Designing a minibinder for a galectin-9-like protein

The target is a galectin-9-like protein from the turtle family Emydidae, possibly a single domain of it.

Target sequence: MVIISGTVHPTCDSFKIDFQCGSCPSPDVAFHFNPRFEEGGCVVCNTQERQNWGREERKDEMPFLKGHPFEIRVLVKHDSFQVAVNGKHFVEYKHRIPLSKVNYLSVSGGVDVAIISFQDTATRGAWSPRAAGISNPAFPPGL

Starting binder sequence: MSLEEEIKKMLNNKPELEYDPETDEVYFAELRIRLINLELAEKIVEKRVKFKKEVKEEVKENAKNPEKLAEIYEEIKRKVFEEIIREQ

Computed backbone of the complex, before any changes:
């Protein structure tokens, strides 16, 4: 599980959390999680391969508040990313790219990140940061 | 790879320092985390956030000077490295 805590800037137009394949200037993005404020707000999820975006998965709900703190929990499951915002389930995103290719996390846009934490989960079949460092294809083992 | 080499590799991702005059806060425009050693990655983020707060006034004074902001981040990198090595 990945936990991201921070604060949304009062002037935030959008922000994103990307699970990426490498750190090059245009890496493949296995899971793009993109809250967009304005016009009722929405959250867009997608995957980018070789600079091409796939089919958007949109939710017309904005669980984030400008100028307020947030907590995002991303549970990396065998078949999906499961996202909770402020303690409430928000979206589930099925894997489109093999998790074994994911080796970077990026957070950018109108947020101030305070903490990024990696937590073990005791849930059945759920990935944990420590166990998945050995067995989870999205988070390869340490050296 | 040694701990020192791993820390240096994780710190090579250059987050840009920005100053927001509306909140009077300094933030990283992008944080990029290598997912190899998760305990180390957590500690690096914690230290980056700590030292970002210590350089707030310097970032504010140089908010429109990219070269100076890059120098300030190199100072943050050095402090993060030194503190992690000292604590091991």
């Amino acid at each position: 599980m990945v936990i991201i805590s921070g604060t949304v800037h009062p002037t935030c137009d959008s922000f994103k959390i990307d699970f990426q394949c490498g750190s090059c200037p245009s890496p493949d993005v296995a899971f793009h999680f993109n809250p967009r404020f304005e016009e009722g707000g929405c959250v867009v999820c997608n995957t980018q391969e070789r600079q091409n975006w796939g089919r958007e998965e949109r939710k017309d709900e904005m669980p984030f508040l400008k100028g307020h703190p947030f907590e995002i929990r991303v549970l990396v499951k065998h078949d999906s990313f499961q996202v909770a915002v402020n303690g409430k389930h928000f979206v589930e995103y099925k894997h489109r790219i093999p998790l074994s290719k994911v080796n970077y996390l990026s957070v950018s846009g109108g947020v101030d990140v305070a903490i990024i934490s990696f937590q073990d989960t005791a849930t059945r079949g759920a990935w944990s940061p420590r166990a998945a460092g050995i067995s989870n294809p999205a988070f390869p083992p340490g050296l | 790879m040694s701990l020192e080499e791993e820390i240096k590799k994780m710190l090579n991702n250059k987050p840009e320092l920005e100053y927001d005059p509306e909140t009077d806060e300094v933030y990283f425009a992008e944080l990029r985390i290598r997912l190899i050693n998760l305990e180390l990655a957590e500690k690096i983020v914690e230290k980056r956030v700590k030292f970002k707060k210590e350089v707030k006034e310097e970032v504010k004074e140089n908010a429109k000077n990219p070269e100076k902001l890059a120098e300030i981040y190199e100072e943050i990198k050095r402090k993060v490295f030194e503190e992690i090595i000292r604590e091991q």

Every structure and binding change described here comes from a computer prediction rather than a measurement.

1. Do p.Glu6Asp, p.Leu35Phe and p.Glu42Asp together make the starting binder stickier to the target? Result: No, it is predicted to be far less sticky. Before the swaps, the binder's loop residue Leu35 forms a backbone hydrogen bond with the target's Asn103 and nestles against Tyr104, Leu105 and Phe118. Glu42, in the binder's second helix, rests on the target's Ser117 and Phe118 and bonds to the latter's backbone, while Glu6, in the first helix, has no lasting contact. The variant cannot be placed reliably on the target. A bulkier residue 35 or a shorter residue 42 could be responsible, but their effects cannot be separated. The starting design remains the incumbent.

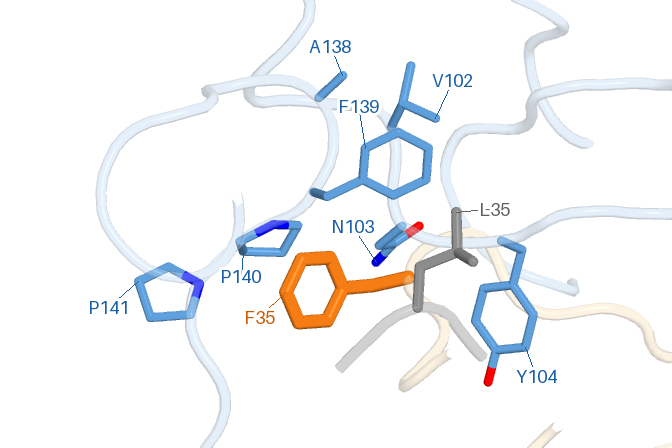
The p.Leu35Phe swap, overlaid on the earlier pose, with the old side chain in gray, the new one in orange and target residues including Asn103 and Tyr104 in blue. Here and below, any dashes link polar atoms that lie close in one sampled model; the text goes by what most predictions agree on, which may be fewer bonds.

2. Is the p.Glu18Ser variant predicted to be the better binder? Result: Yes, predicted better. Position 18 lies in the binder's first strand, where neither glutamate nor serine keeps hold of the target. Elsewhere, the binder's Ile33 gains contact with the target's Phe118. Any benefit is presumably indirect, and the contacts do not establish its cause. This variant becomes the incumbent.

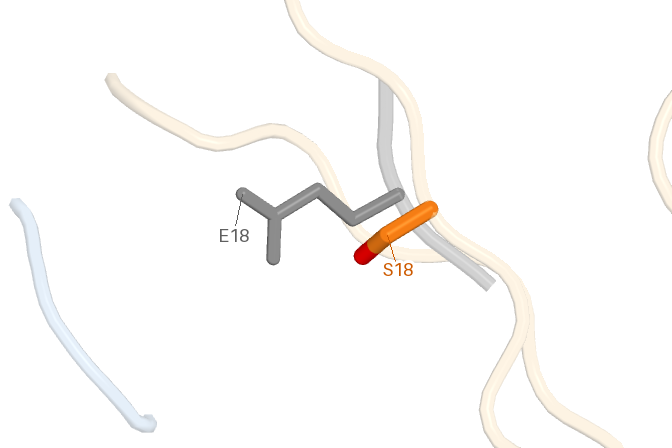
The p.Glu18Ser swap, with no target residue near enough to draw.

3. What does p.Leu31Ser do to target engagement? Result: Probably much weaker engagement, the prediction says. Leu31, in the binder's second strand, pairs its backbone with the target's Val107 and lays its side chain on Val113 and Ile116. Serine only grazes those residues, the backbone bond is gone and the binder shifts position. A small polar group likely cannot cover this greasy patch well enough to hold the strand in place. The incumbent stays.

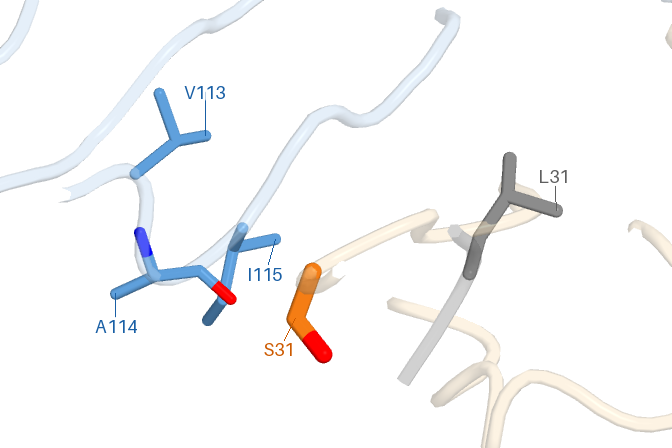
The p.Leu31Ser swap beside the target's Val113, Ala114 and Ile115, with the old binder overlaid on the new pose.

4. Does the p.Leu38Lys variant bind the target more tightly than the incumbent? Result: No; predicted binding is weaker. Leu38, in the binder's second helix, leans on the target's Phe118, and lysine does too, so the contacts alone do not explain the loss. Plausibly, a flexible chain with a charged tip is a poorer partner for that ring than a branched hydrocarbon. Leucine is kept.

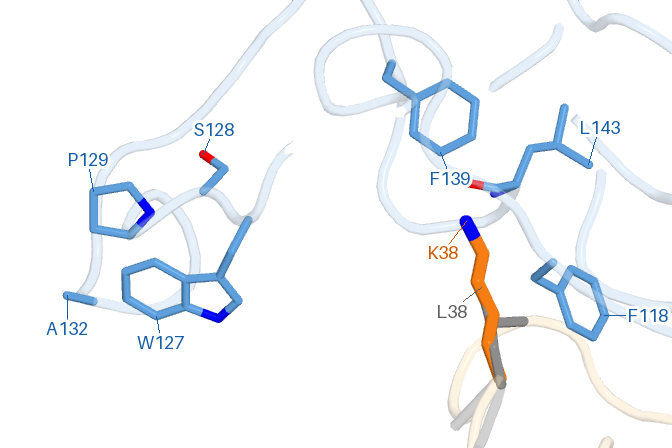
The p.Leu38Lys swap among target residues including Phe118, Trp127 and Pro129.

5. How does the p.Tyr27Asn variant bind compared with the incumbent? Result: It is predicted to bind far more weakly. Tyr27, in the binder's second strand, sets its ring against the target's His9 and Asp112. With asparagine there, no dependable binding position emerges. The smaller amide probably cannot replace the broad surface that the ring offers these residues. Tyrosine stays.

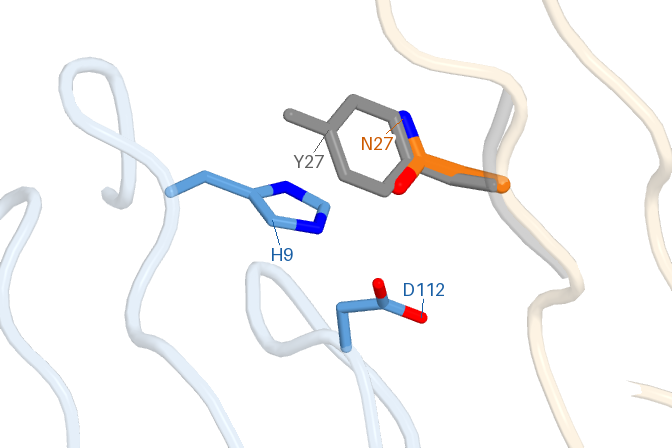
The p.Tyr27Asn swap, overlaid on the earlier pose, with the target's His9 and Asp112.

6. How does p.Leu35Lys affect complex formation? Result: Complex formation is predicted to be strongly disfavored. The binder's Leu35 sits against the target's Asn103, Tyr104, Leu105 and Phe118, a largely nonpolar site, and the lysine variant finds no convincing placement. The likely cost is putting a charge where it would have to give up surrounding water. The incumbent is unchanged.

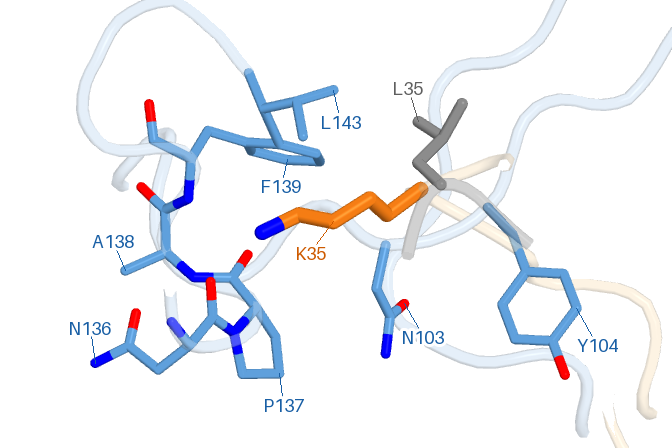
The p.Leu35Lys swap, overlaid on the earlier pose, near target residues including Asn103, Tyr104 and Phe139.

7. Do p.Glu25Thr, p.Phe28Tyr and p.Arg34Pro together make the binder stickier? Result: Yes, stickier in the prediction. All three lie in the binder's second strand. Glu25 and Phe28 have no stable target contact, whereas Thr25 brushes the target's His9 and Tyr28 brushes Val111. Pro34 rests on the target's Tyr104, as arginine did. The binder's Asp20 now touches and hydrogen-bonds to the target's His9, and Glu22 reaches Thr11. Meanwhile, the binder's Leu31 loses the target's Ile116, and Ile33 loses Leu105 and Phe118. Proline may stiffen the strand's end, and the new His9 bond may help, but no single swap can be credited. All three join the incumbent.

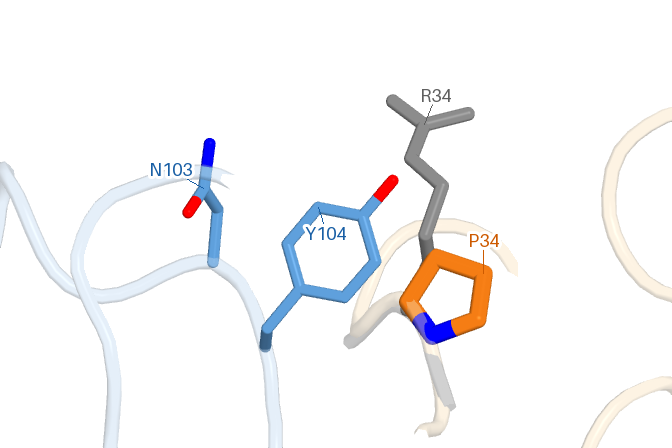
The p.Arg34Pro swap beside the target's Asn103 and Tyr104.

8. Is the p.Leu35Ser variant predicted to be the better binder? Result: No, predicted far worse. Leucine at this binder loop position bonds to the backbone of the target's Asn103 and fills the space by Tyr104, Leu105 and Phe118. With serine, the complex has no trustworthy arrangement. Since uncharged serine fares as poorly as lysine, the site probably needs nonpolar bulk as well as freedom from charge. Leu35 stays.

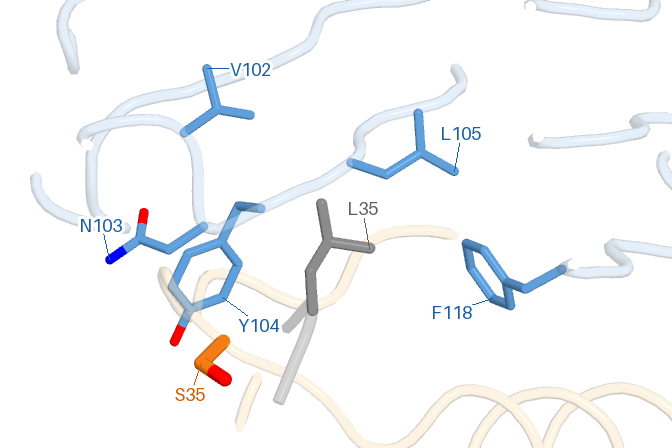
The p.Leu35Ser swap, overlaid on the earlier pose, with target residues including Tyr104, Leu105 and Phe118.

9. What is the consequence of p.Glu16Arg for target engagement? Result: Stronger engagement is predicted. The swap reverses a charge in the binder's first strand, but neither residue makes a persistent target contact. Elsewhere, the backbone of the binder's Leu31 gains a hydrogen bond to the target's Ser106. Arginine might subtly alter the binder's sheet or its overall charge balance, though the contacts leave the cause open. The swap is carried forward.

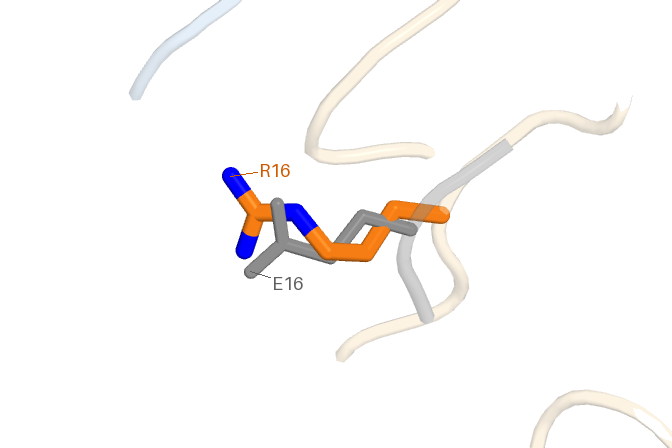
The p.Glu16Arg swap, with no target residue close enough to be shown.

10. With p.Tyr27Trp, p.Leu31Val and p.Leu35Phe, does the binder hold the target more tightly than the incumbent does? Result: No; computed binding is much weaker. The binder's Trp27 keeps the target's His9 and Asp112 and adds Val111. Val31 retains the target's Val107 and Val113 but loses the Ser106 bond. Phe35 keeps the backbone bond to the target's Asn103 and spreads onto Phe19, Val102, Leu105, Gly133 and Ile134, but gives up the backbone bond and packing that Leu35 has by now formed with Trp127. The binder's Ile33 and Val45 gain packing too, so touching more of the target is evidently not enough. Both variants containing Phe35 do badly, which suggests a poor fit, although neither tests it alone. None of these swaps is kept.

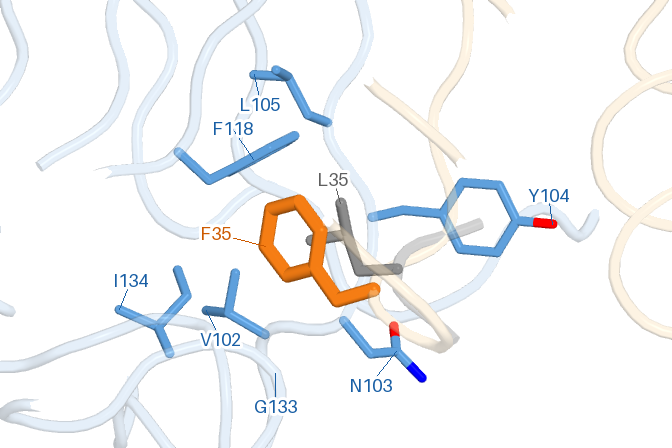
The p.Leu35Phe swap among target residues including Val102, Tyr104, Phe118 and Ile134.

11. How does the p.Glu22Met variant bind relative to the incumbent? Result: It is predicted to bind about as well. Glu22, in a binder loop, touches the target's Pro10, and methionine touches both Pro10 and Thr11. This spot on a target loop seems to accept either a charged or a nonpolar chain, with little reward for the extra contact. The incumbent keeps glutamate.

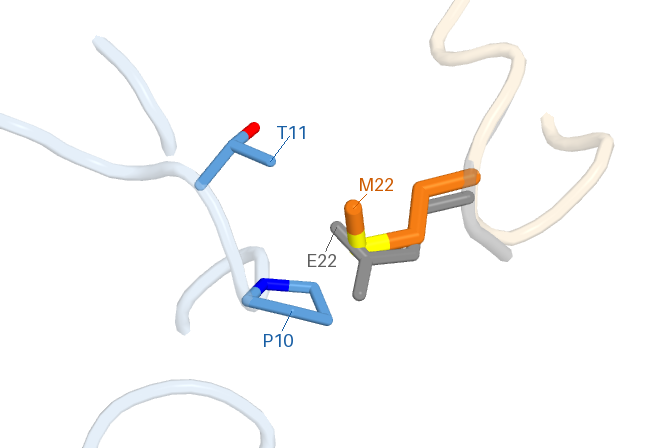
The p.Glu22Met swap next to the target's Pro10 and Thr11.

12. What is the outcome of p.Leu31Lys for complex formation? Result: The complex is predicted to be heavily disfavored. The binder's Leu31 bonds through its backbone to the target's Ser106 and Val107 and covers Val113. The lysine variant has no credible docked position. Taken with the serine result, this suggests that length alone will not do and that the side chain needs to be hydrophobic. Leucine remains.

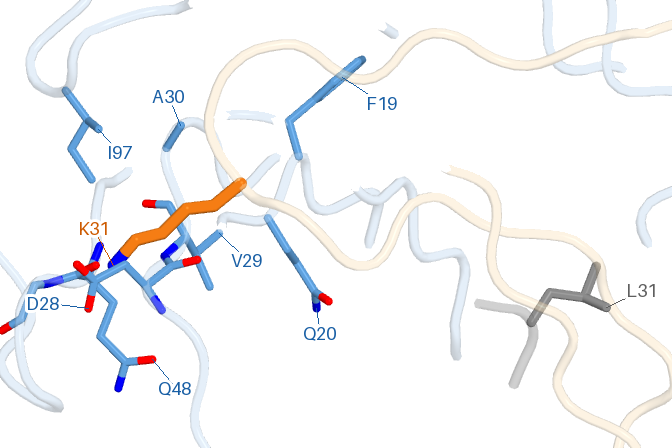
The p.Leu31Lys swap, overlaid on the earlier pose, with target residues including Phe19, Gln20 and Val29.

13. Does p.Glu30Tyr make the binder stickier? Result: No, it is predicted to be about equally sticky. Glu30, in the binder's second strand, only skims the target's Val107 and Ser108, while tyrosine settles on Ser108. The binder's Arg32 gains contact with the target's Ser106, and Leu35 with Leu105, but Leu31 loses its Ser106 bond. These changes may offset one another, or may simply matter little. The incumbent stands.

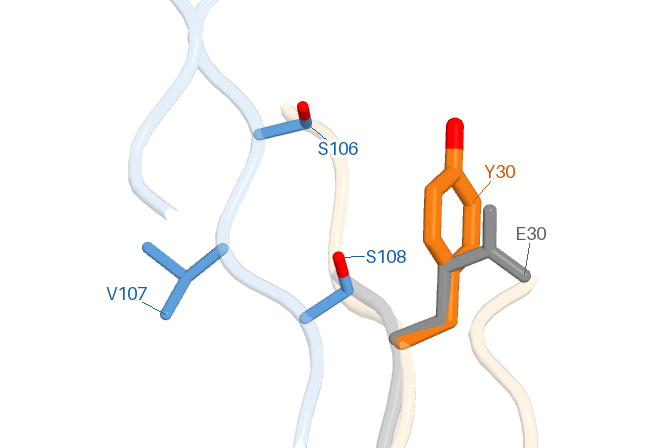
The p.Glu30Tyr swap alongside the target's Ser106, Val107 and Ser108.

14. Is the p.Ile33Phe variant expected to be the better binder? Result: No, predicted much worse. Ile33, in the binder's second strand, pairs its backbone with the target's Leu105. Phenylalanine preserves that bond and adds packing against Leu105, Ile116 and Phe118. The changes elsewhere, including Leu31's lost bond to the target's Ser106, match those seen harmlessly with Tyr30, so the contacts do not account for the drop. Perhaps the ring crowds the interface, or this strand prefers isoleucine's branched shape. Isoleucine is retained.

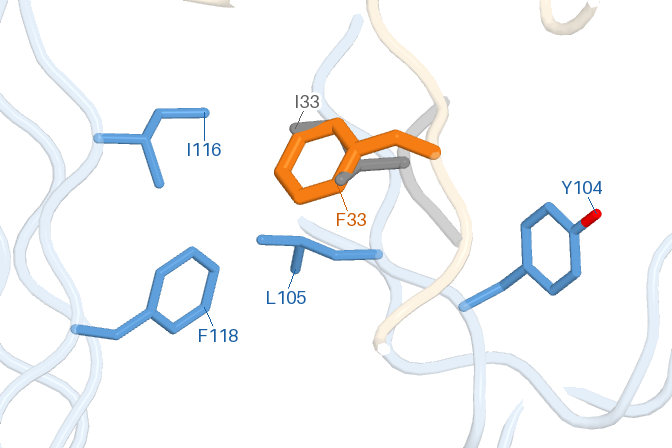
The p.Ile33Phe swap with the target's Tyr104, Leu105, Ile116 and Phe118.

15. What do p.Ala29Ser, p.Asn37Met and p.Val49Ala together do to target engagement? Result: Far weaker engagement is predicted. In the incumbent, strand residue Ala29 forms a backbone bond with the target's Gly109, loop residue Asn37 lightly meets the target's Arg124, Gly125 and Ala126, and helix residue Val49 rests on the target's Ala114. The variant's placement is too uncertain to assign contacts. Serine could disturb the strand pairing, or alanine could leave a gap under the helix, but the blame cannot be divided among the three. All are dropped.

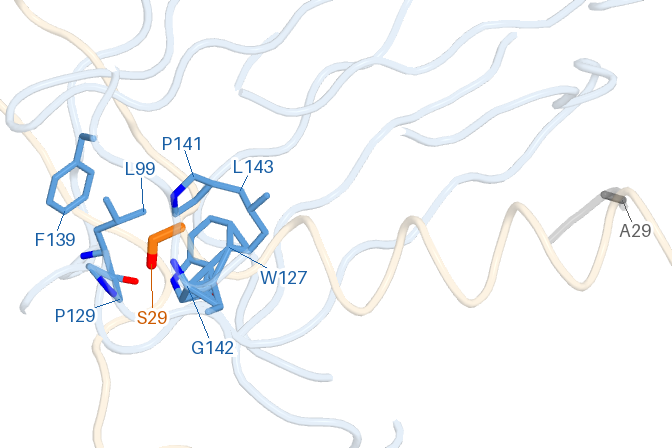
The p.Ala29Ser swap, overlaid on the earlier pose, with target residues including Leu99, Trp127 and Phe139.

16. Does the p.Tyr27Asp variant bind more tightly than the incumbent? Result: No; modelled binding is far weaker. The ring's packing on the target's His9 and Asp112 gives way to a negative charge close to Asp112. The binder's Glu30 gains a bond to the target's Ser106, but Asp20 loses its packing on His9, Ala29 its bond to Gly109 and Leu31 its bond to Ser106. Repulsion probably contributes, yet neutral asparagine is also very poor here, so losing the ring is the likelier shared cause. Tyr27 stays.

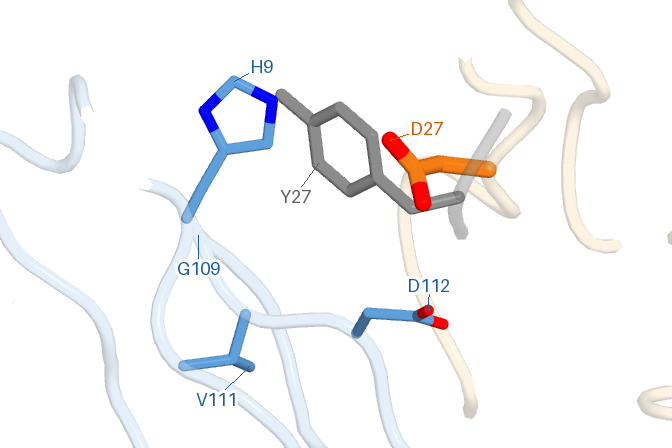
The p.Tyr27Asp swap near the target's His9, Gly109, Val111 and Asp112.

The best design overall is variant 9, which carries p.Glu16Arg, p.Glu18Ser, p.Glu25Thr, p.Phe28Tyr and p.Arg34Pro. It is predicted to bind far better than the starting design, with a confidently modelled interface.

Final binder sequence: MSLEEEIKKMLNNKPRLSYDPETDTVYYAELRIPLINLELAEKIVEKRVKFKKEVKEEVKENAKNPEKLAEIYEEIKRKVFEEIIREQ

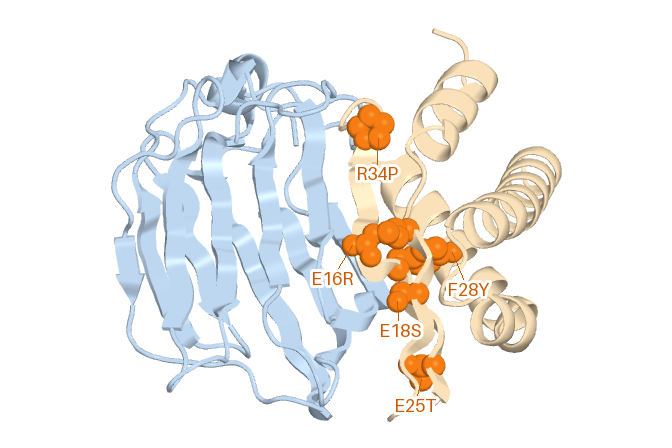
The whole final complex, with the target in pale blue, the binder in pale orange and side chains that differ from the start as orange spheres.

What does this target want from a binder? The predictions favor a strand and adjoining loop that pair backbone to backbone with the target, with binder residues 29, 31, 33 and 35 meeting the target's Gly109, Val107, Leu105 and Asn103, respectively. They favor aliphatic side chains along this stretch, namely leucine at 31 and 35 and isoleucine at 33. Tyrosine at 27 suits the target's His9 and Asp112, and leucine at 38 suits its Phe118.

The binder's second helix completes the modelled interface. Glu42 bonds to the target's Ser117 and Phe118 and forms a salt bridge with Arg124, Val45 and Val49 cover Ile116 and Ala114, and Lys52 pairs with Asp112, although none of these is tested alone. Binder positions 22 and 30 tolerate the swaps tried, and the predicted gains come from first-strand positions 16 and 18, away from the target, and from the combined changes at 25, 28 and 34.

The predictions argue against small polar or charged residues at binder positions 27, 31 and 35, lysine at 38, and phenylalanine at 33 and possibly 35. They favor keeping the close fit of the hydrophobic side chains over enlarging them to reach more of the target.